Interviewer: The target is a DNA alkylation repair protein from Bacteroidota: MKPSELIQVIRQYCIKNANPDLLKKYQYYFKEGYDGYGLTSPMLKQKVKKILGPKTMDINIVLDAMPQFLASRKYEEITMGLLIMDGLHKQYNVETFRQIETFFSQGIDNWAHADTLGMFMLPKFLIKDIVDISAFKPWLKSAHKFQRRCVPVTFIKLEKQTKNCTKYISFCEKLMFDKEREVHQGMGWFLRECWKLQPAEVETFLEKHKETAPRLIIQYACEKMKPEEKLRYKRTKQPASK

The starting minibinder is: QDFSDPFDAQIFFELMIKAIEKKAKKLEAQGGSPEEIKKLESRMFKNFDRAWSNFASDDGDSGSDFDFDSDDD

Co-folded model of the target and the binder:
Amino acid sequence: MKPSELIQVIRQYCIKNANPDLLKKYQYYFKEGYDGYGLTSPMLKQKVKKILGPKTMDINIVLDAMPQFLASRKYEEITMGLLIMDGLHKQYNVETFRQIETFFSQGIDNWAHADTLGMFMLPKFLIKDIVDISAFKPWLKSAHKFQRRCVPVTFIKLEKQTKNCTKYISFCEKLMFDKEREVHQGMGWFLRECWKLQPAEVETFLEKHKETAPRLIIQYACEKMKPEEKLRYKRTKQPASK
Amino acid sequence: QDFSDPFDAQIFFELMIKAIEKKAKKLEAQGGSPEEIKKLESRMFKNFDRAWSNFASDDGDSGSDFDFDSDDD
Repeated sequence: MKPSELIQVIRQYCIKNANPDLLKKYQYYFKEGYDGYGLTSPMLKQKVKKILGPKTMDINIVLDAMPQFLASRKYEEITMGLLIMDGLHKQYNVETFRQIETFFSQGIDNWAHADTLGMFMLPKFLIKDIVDISAFKPWLKSAHKFQRRCVPVTFIKLEKQTKNCTKYISFCEKLMFDKEREVHQGMGWFLRECWKLQPAEVETFLEKHKETAPRLIIQYACEKMKPEEKLRYKRTKQPASK
Repeated sequence: QDFSDPFDAQIFFELMIKAIEKKAKKLEAQGGSPEEIKKLESRMFKNFDRAWSNFASDDGDSGSDFDFDSDDD
């Protein structure tokens, strides 16, 4: 199967099964904006499973198709492209990682796609020693907020395997100064999961940043703490809100 | 390896839409105004990402509708 044939197969499936009423519903609730056809998750999974069923797909075919899926801005095209890639994770290599780095400028612009990458795809590159943690260093300075979000989200899976989050906390520390809500959510989520593993270290880290850190990071990081424990991180100075 | 199914993000989004619609329909039936219904929808959707982060971490907790720094507003 050539990349153009994969693109045609996916697009024809989406067009054939499009549901305008479901599309309108998704557009109403997805505040970041949604463009798509209105297919359900089971429909996407079923098609991906059928495409992968013969076990003959080359990951380079999907990688060559991804720019057109991303450029389409269609939620279902991008989703199925990512899911096909994840089904081919045994073929991951350094070039696969370098191609993924280009996806954010091409069309990864929402939490669902970013977290698909961060939770399910990117951790496999670290677990399999395809790249090391240093490969994510440039991602912390990316112009693309979802690329920055992917870093702490990826480390959630890694810290559970290593049972240690110390190096990941240090690696992500600059994100305590990030300006974007979606990065605050990812960093706070990551810190909450670190707290479950190493509470004393996370508590010391939060105390260090409590006066300057975005409140959303603190809110997420402290979510599972007892009420009296949360008071430790309340600001002593309250800036004017906007 | 012990990873969640990537399709769960969209399923979770669909389930949260159903939950929002059900509560909005109940509020409307109780005489809620369109403004009150929009406010309910906005509040529930504000908590969506935190609820997702709890679901995705597979710890069984859903996000809660509370604010650590409510006095800061």

Designer: All structures and binding outcomes here are computed, not measured.

Interviewer: Does the Q1H+E14Y+N54L mutant bind more tightly than the start?

Designer: No, predicted binding is far weaker. In the binder's second helix, leucine cannot make N54's hydrogen bonds to target R192, E223 and K224. In its first helix, Y14 trades a hydrogen bond to target Y26 for packing around S41, while the N-terminal H1 lets go of target I127. The lost polar bonds are a likely cause.

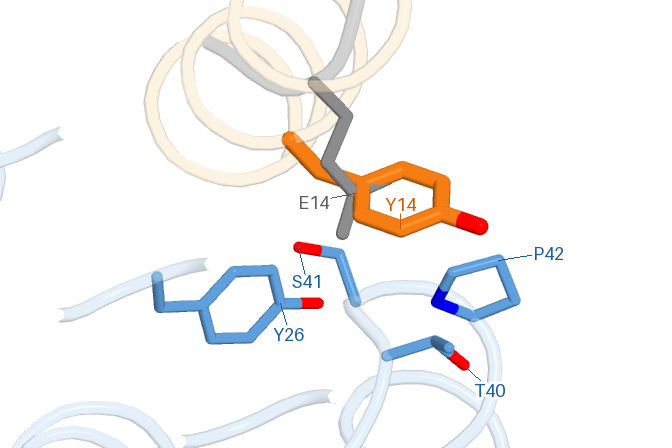
E14Y, with the old side chain gray, the new one orange, and target Y26, T40, S41 and P42 blue. Dashes in these pictures mark polar contacts in a single prediction; the description keeps to bonds found in a majority of the models.

Interviewer: Does I20F+R50K+S53D bring stronger binding?

Designer: No, modelled binding weakens sharply. Originally, binder I20 rests on target Y29, R50 pairs with target E223, and S53 hydrogen-bonds to target R192. The mutant cannot be placed reliably, so its contacts offer no explanation.

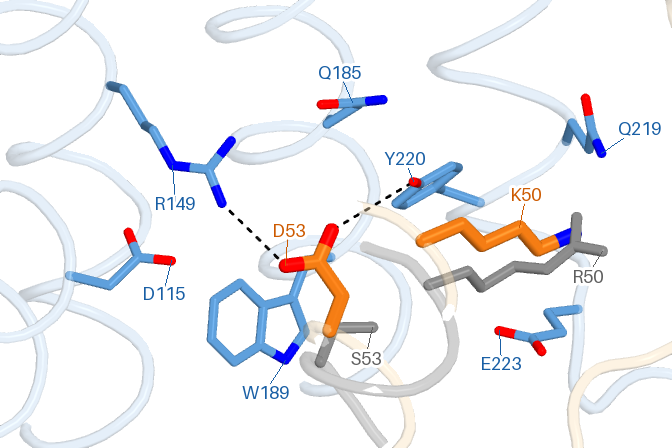
S53D and R50K with target residues including W189, Y220 and E223.

Interviewer: Does E41V+N54S+D72R give the target a stronger partner?

Designer: No, a weaker one is predicted. V41, in the second helix, loses the hydrogen bond to target Y28. S54 only grazes target R192 and E223, apparently too short to replace asparagine. Position 72, in the binder's tail, stays unengaged.

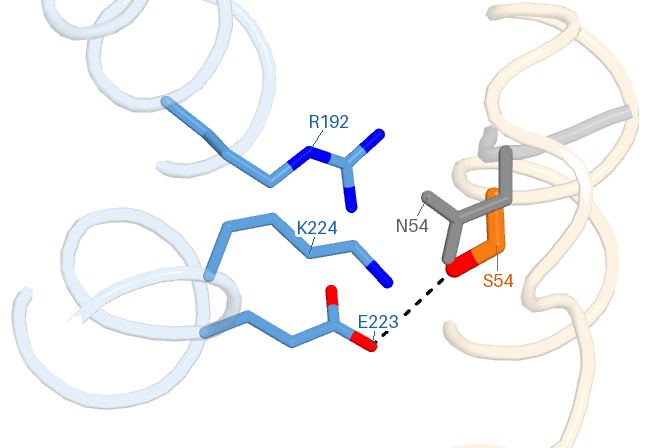
N54S with target R192, E223 and K224.

Interviewer: True or false: F3Y+A9Y+Q10S binds less tightly than the start.

Designer: True, as modelled. Y3, in the binder's opening loop, loses target K124 and I127. In the first helix, Y9 meets target F120 instead of W111 and A112, and the small S10 gives up target Y75. Together, these may seat the helix less well.

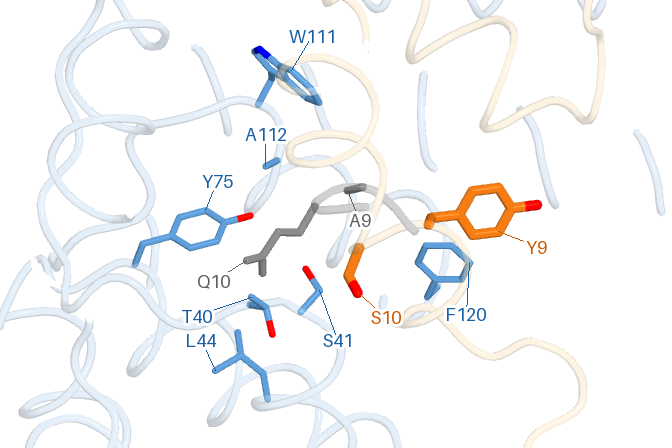
Q10S and A9Y with target S41, Y75, W111, A112 and F120.

Interviewer: What happens to affinity with S4L+F13M+N54H?

Designer: Predicted affinity falls. F13, in the first helix, nestles among target Y26, Y29, F30 and W111. Methionine picks up target Y75 but loses Y26 and Y29, suggesting that a ring fills this aromatic cluster better. H54 drops the bond to target K224, and the loop's L4 makes no lasting contact.

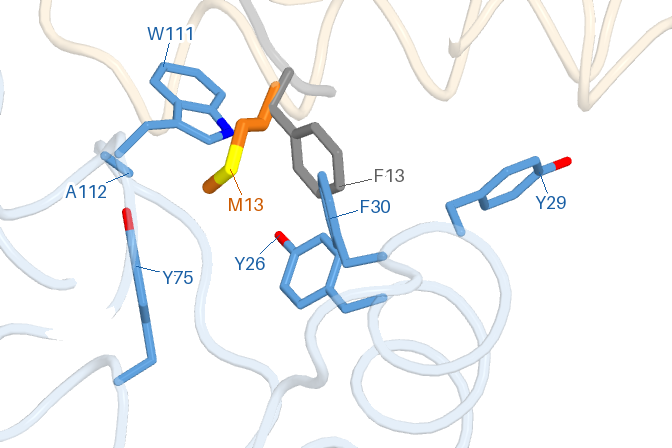
F13M with target Y26, Y29, F30, Y75 and W111.

Interviewer: Does I11M+F13G+S53A make the binder stick better?

Designer: No, computed binding is far worse. Lacking a side chain, G13 all but vacates the aromatic cluster, and glycine can also loosen a helix. A53 keeps its backbone bonds but loses the hydroxyl's bond to target R192. M11 moves from target S41 to P42.

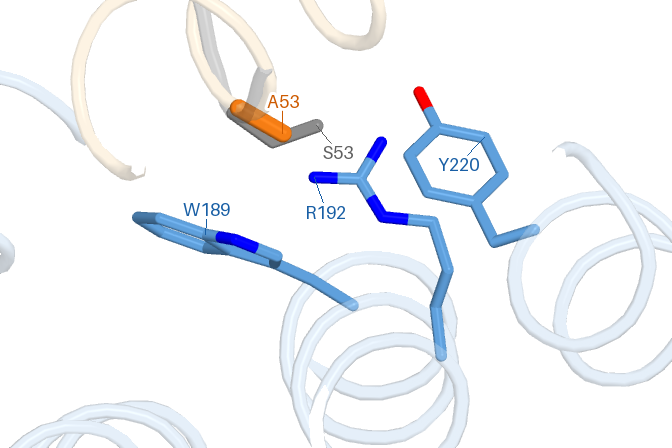
S53A with target W189, R192 and Y220.

Interviewer: Does Q1M+E41A+F66K bind more tightly?

Designer: No, predicted binding is weaker. A41 touches target Y29 but cannot hydrogen-bond to Y28 as glutamate does, and M1 releases target I127. Either loss could matter. Tail position 66 has no stable partner before or after.

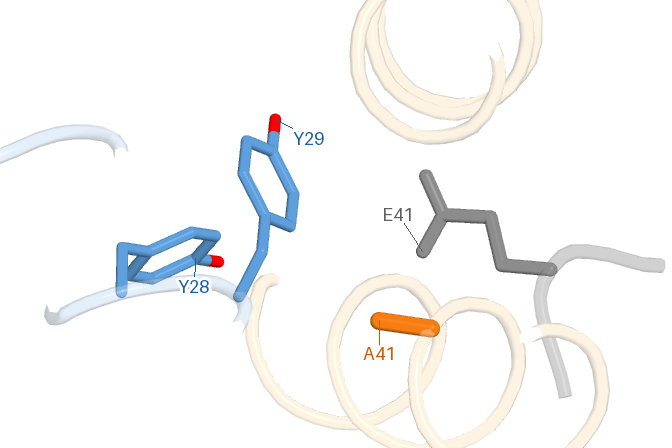
E41A with target Y28 and Y29.

Interviewer: Does D5P+F48Y+F68M strengthen binding?

Designer: No, it is expected to weaken. The loop's P5 exchanges a salt bridge with target K45 for a backbone bond and packing against target L83 and F120. Y48, in the second helix, still meets target W111, and the tail's M68 reaches target K230. These contacts do not clearly explain the decline.

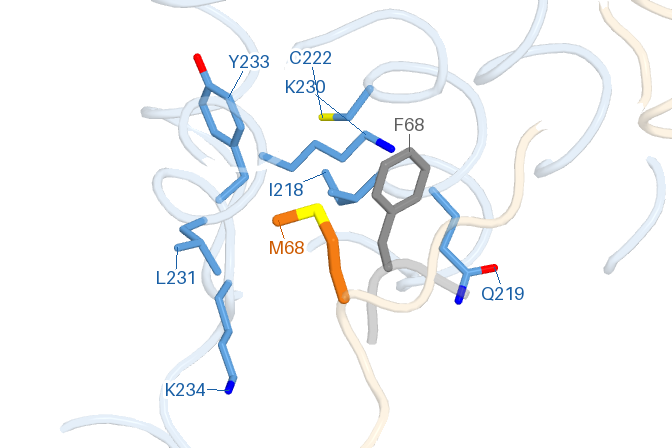
F68M with target residues including K230, L231 and Y233.

Interviewer: Does A9P+Q10F+S53T make a stronger partner?

Designer: Yes, a stronger one is predicted. P9 sits at the start of the first helix, where proline is well tolerated, and adds target D115 and T116 to its contacts. F10 swaps a hydrogen bond to target L39 for a place among Y26, F30, Y34 and Y75. T53 retains serine's bonds. Better nonpolar packing is a plausible reason, though no change is isolated. All three carry forward as the best design so far.

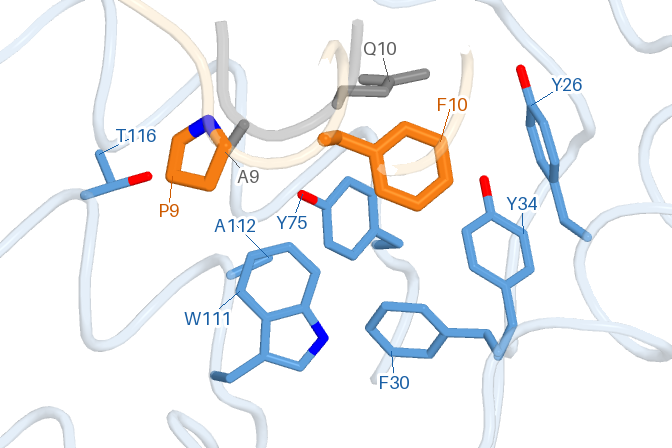
Q10F and A9P with target Y26, F30, Y34, Y75, W111 and T116.

Interviewer: True or false: adding F13M+I20V+N54H makes that design bind less tightly.

Designer: True, and the predicted drop is large. M13 again loses target Y26 and Y29, while V20 stays against Y29. H54 hydrogen-bonds to target R192, E223 and K224, so the missing ring at binder position 13 is the more visible suspect.

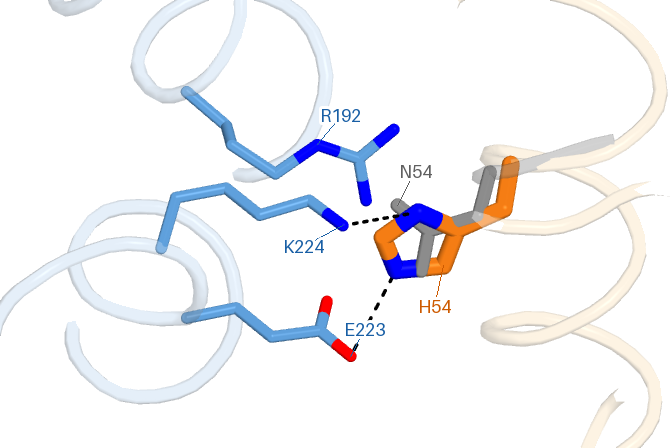
N54H with target R192, E223 and K224.

Interviewer: What does F10Y+F13L+W52K do to affinity?

Designer: Computed affinity falls. Y10 shifts to hydrogen-bond with target T116, and L13 keeps only target F30. In the second helix, K52 forms a salt bridge with target D115, but loses tryptophan's contact with target M119 and lies near the positive R149. Thinner packing and repulsion may outweigh the new bonds.

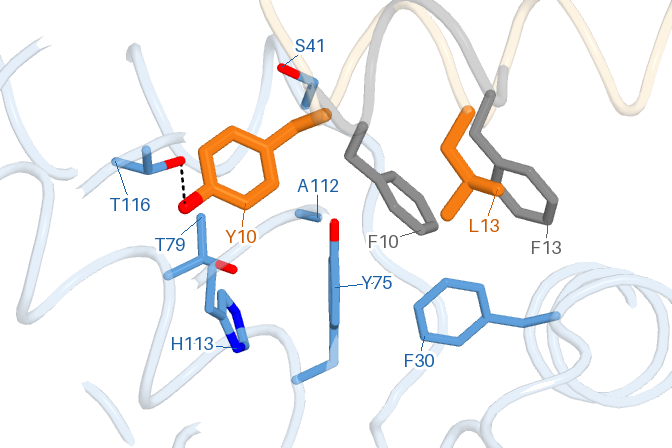
F10Y and F13L with target F30, Y75, T79, H113 and T116.

Interviewer: Does D5N+I17V+E41D help the binder stick?

Designer: No, predicted binding stays roughly where it was, and the changes are not kept. In this design, binder D5 only brushes target K45, so there may be little to lose. The first helix's V17 keeps target K25 and Y29 but not Y26. D41 loses hydrogen bonds to target Y28 and Y29, which suggests they are dispensable here.

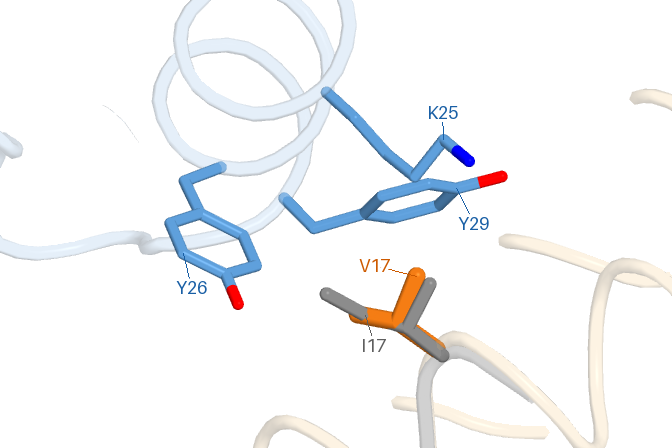
I17V with target K25, Y26 and Y29.

Interviewer: Does E21Y+E41I+F45W bind more tightly than the best design so far?

Designer: No, modelled binding is weaker. Y21, in the first helix, forfeits a salt bridge to target K25, and I41 loses its hydrogen bonds. W45, in the second, spreads from target Y29 to F30 and W111. The binder shifts, perhaps to accommodate the bulk, and its P9 leaves target W111.

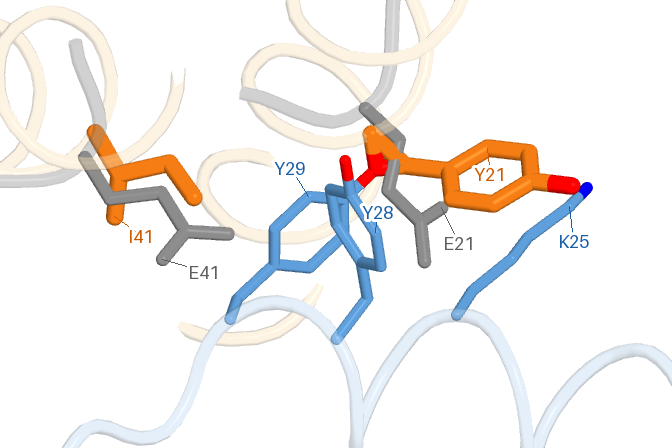
E21Y and E41I with target K25, Y28 and Y29, the old binder overlaid on the new pose.

Interviewer: Does F13N+E41Y+F45S bring stronger binding?

Designer: No, predicted binding weakens. N13 hydrogen-bonds to target Y75 but abandons Y26 and Y29. S45 also loses target Y29, and Y41 packs without hydrogen bonding. The target's aromatic patch is probably less well covered.

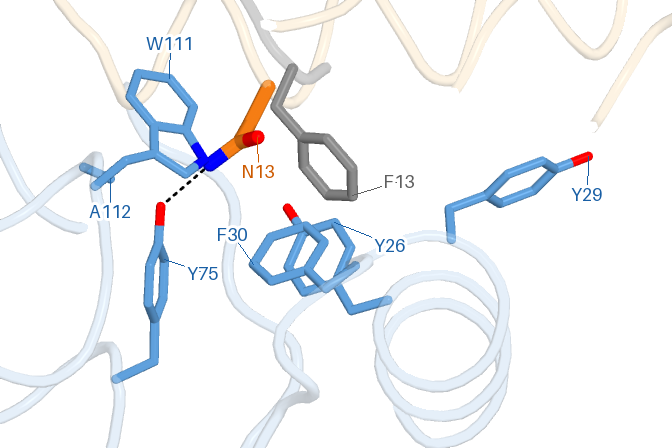
F13N with target Y26, Y29, F30, Y75 and W111.

Interviewer: Does P6R+F45I+F48R give the target a stronger partner?

Designer: Yes, according to the prediction. The loop's R6 trades contact with target L83 for a salt bridge to D86 and packing against F120. R48 pairs with target E32 and still lies against W111, despite the like charge of K31 nearby. I45 keeps target Y29 and adds K31, while binder F3 and S4 gain target K45 and K49, respectively. The new charge pairs and a better anchored loop may both contribute. All three changes join the best design so far.

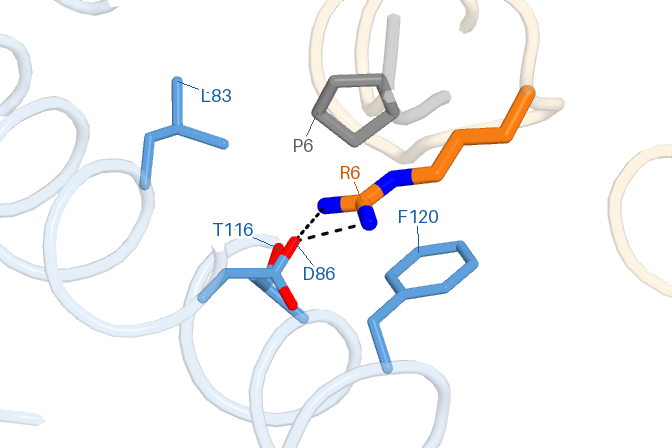
P6R with target L83, D86, T116 and F120, the old binder overlaid on the new pose.

Interviewer: True or false: S4Q+F12M+E14T binds less tightly than that design.

Designer: True, by a wide predicted margin. In the first helix, the short T14 loses glutamate's hydrogen bonds to target Y26 and S41, and M12 comes away from target W111. Q4 bonds to the backbone of target K45 instead of to K49. The helix's losses seem the likelier cause.

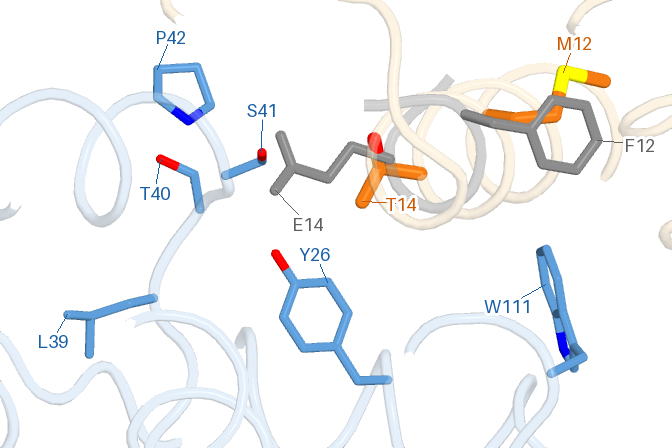
E14T and F12M with target Y26, T40, S41 and W111.

Interviewer: What happens to affinity with F3L+F13M+N54H?

Designer: It is predicted to fall. L3 keeps target K45 and V48 but loses K49 and L83. M13 holds only target F30, and H54 lacks the bond to target K224. Losing both rings may be costly, but F13M always comes with N54H, so their effects cannot be separated.

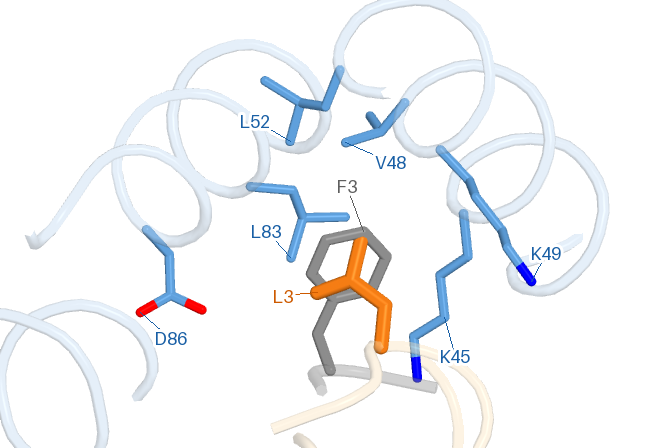
F3L with target K45, V48, K49 and L83.

Interviewer: Which design is best overall?

Designer: The one combining A9P+Q10F+S53T with P6R+F45I+F48R, which has a confidently modelled interface and is predicted to bind far better than the start: QDFSDRFDPFIFFELMIKAIEKKAKKLEAQGGSPEEIKKLESRMIKNRDRAWTNFASDDGDSGSDFDFDSDDD

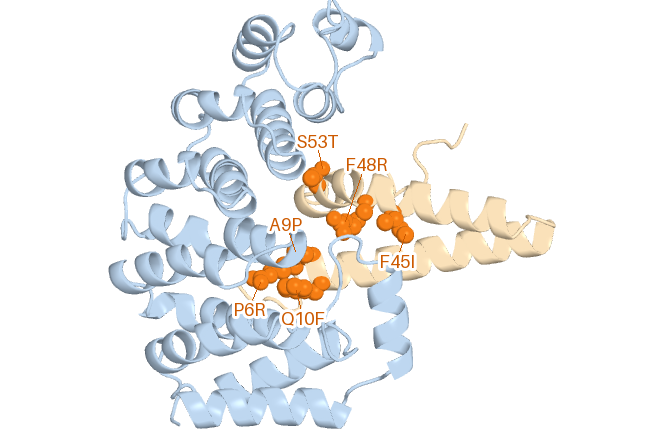
The final complex, with the target pale blue, the binder pale orange and the changed side chains as orange spheres.

Interviewer: What does this target want from a binder?

Designer: The predictions favor a first helix that fills the target's aromatic surface, with proline at binder position 9 and phenylalanines at 10, 12 and 13, plus E14 to reach target Y26 and S41. On the second helix, they favor W52 against target W111 and M119, a hydroxyl at 53 for target R192, and N54 bonding to target R192, E223 and K224. Arginines at 6 and 48 appear to suit the target's acidic D86 and E32, with binder F3 and I45 adding nonpolar contact.

They disfavor removing the ring at binder position 13, replacing E14 or N54, and putting lysine at 52, whereas shorter side chains at 17 and 41 can be tolerated. Because every mutant combines changes, each of these preferences remains an inference.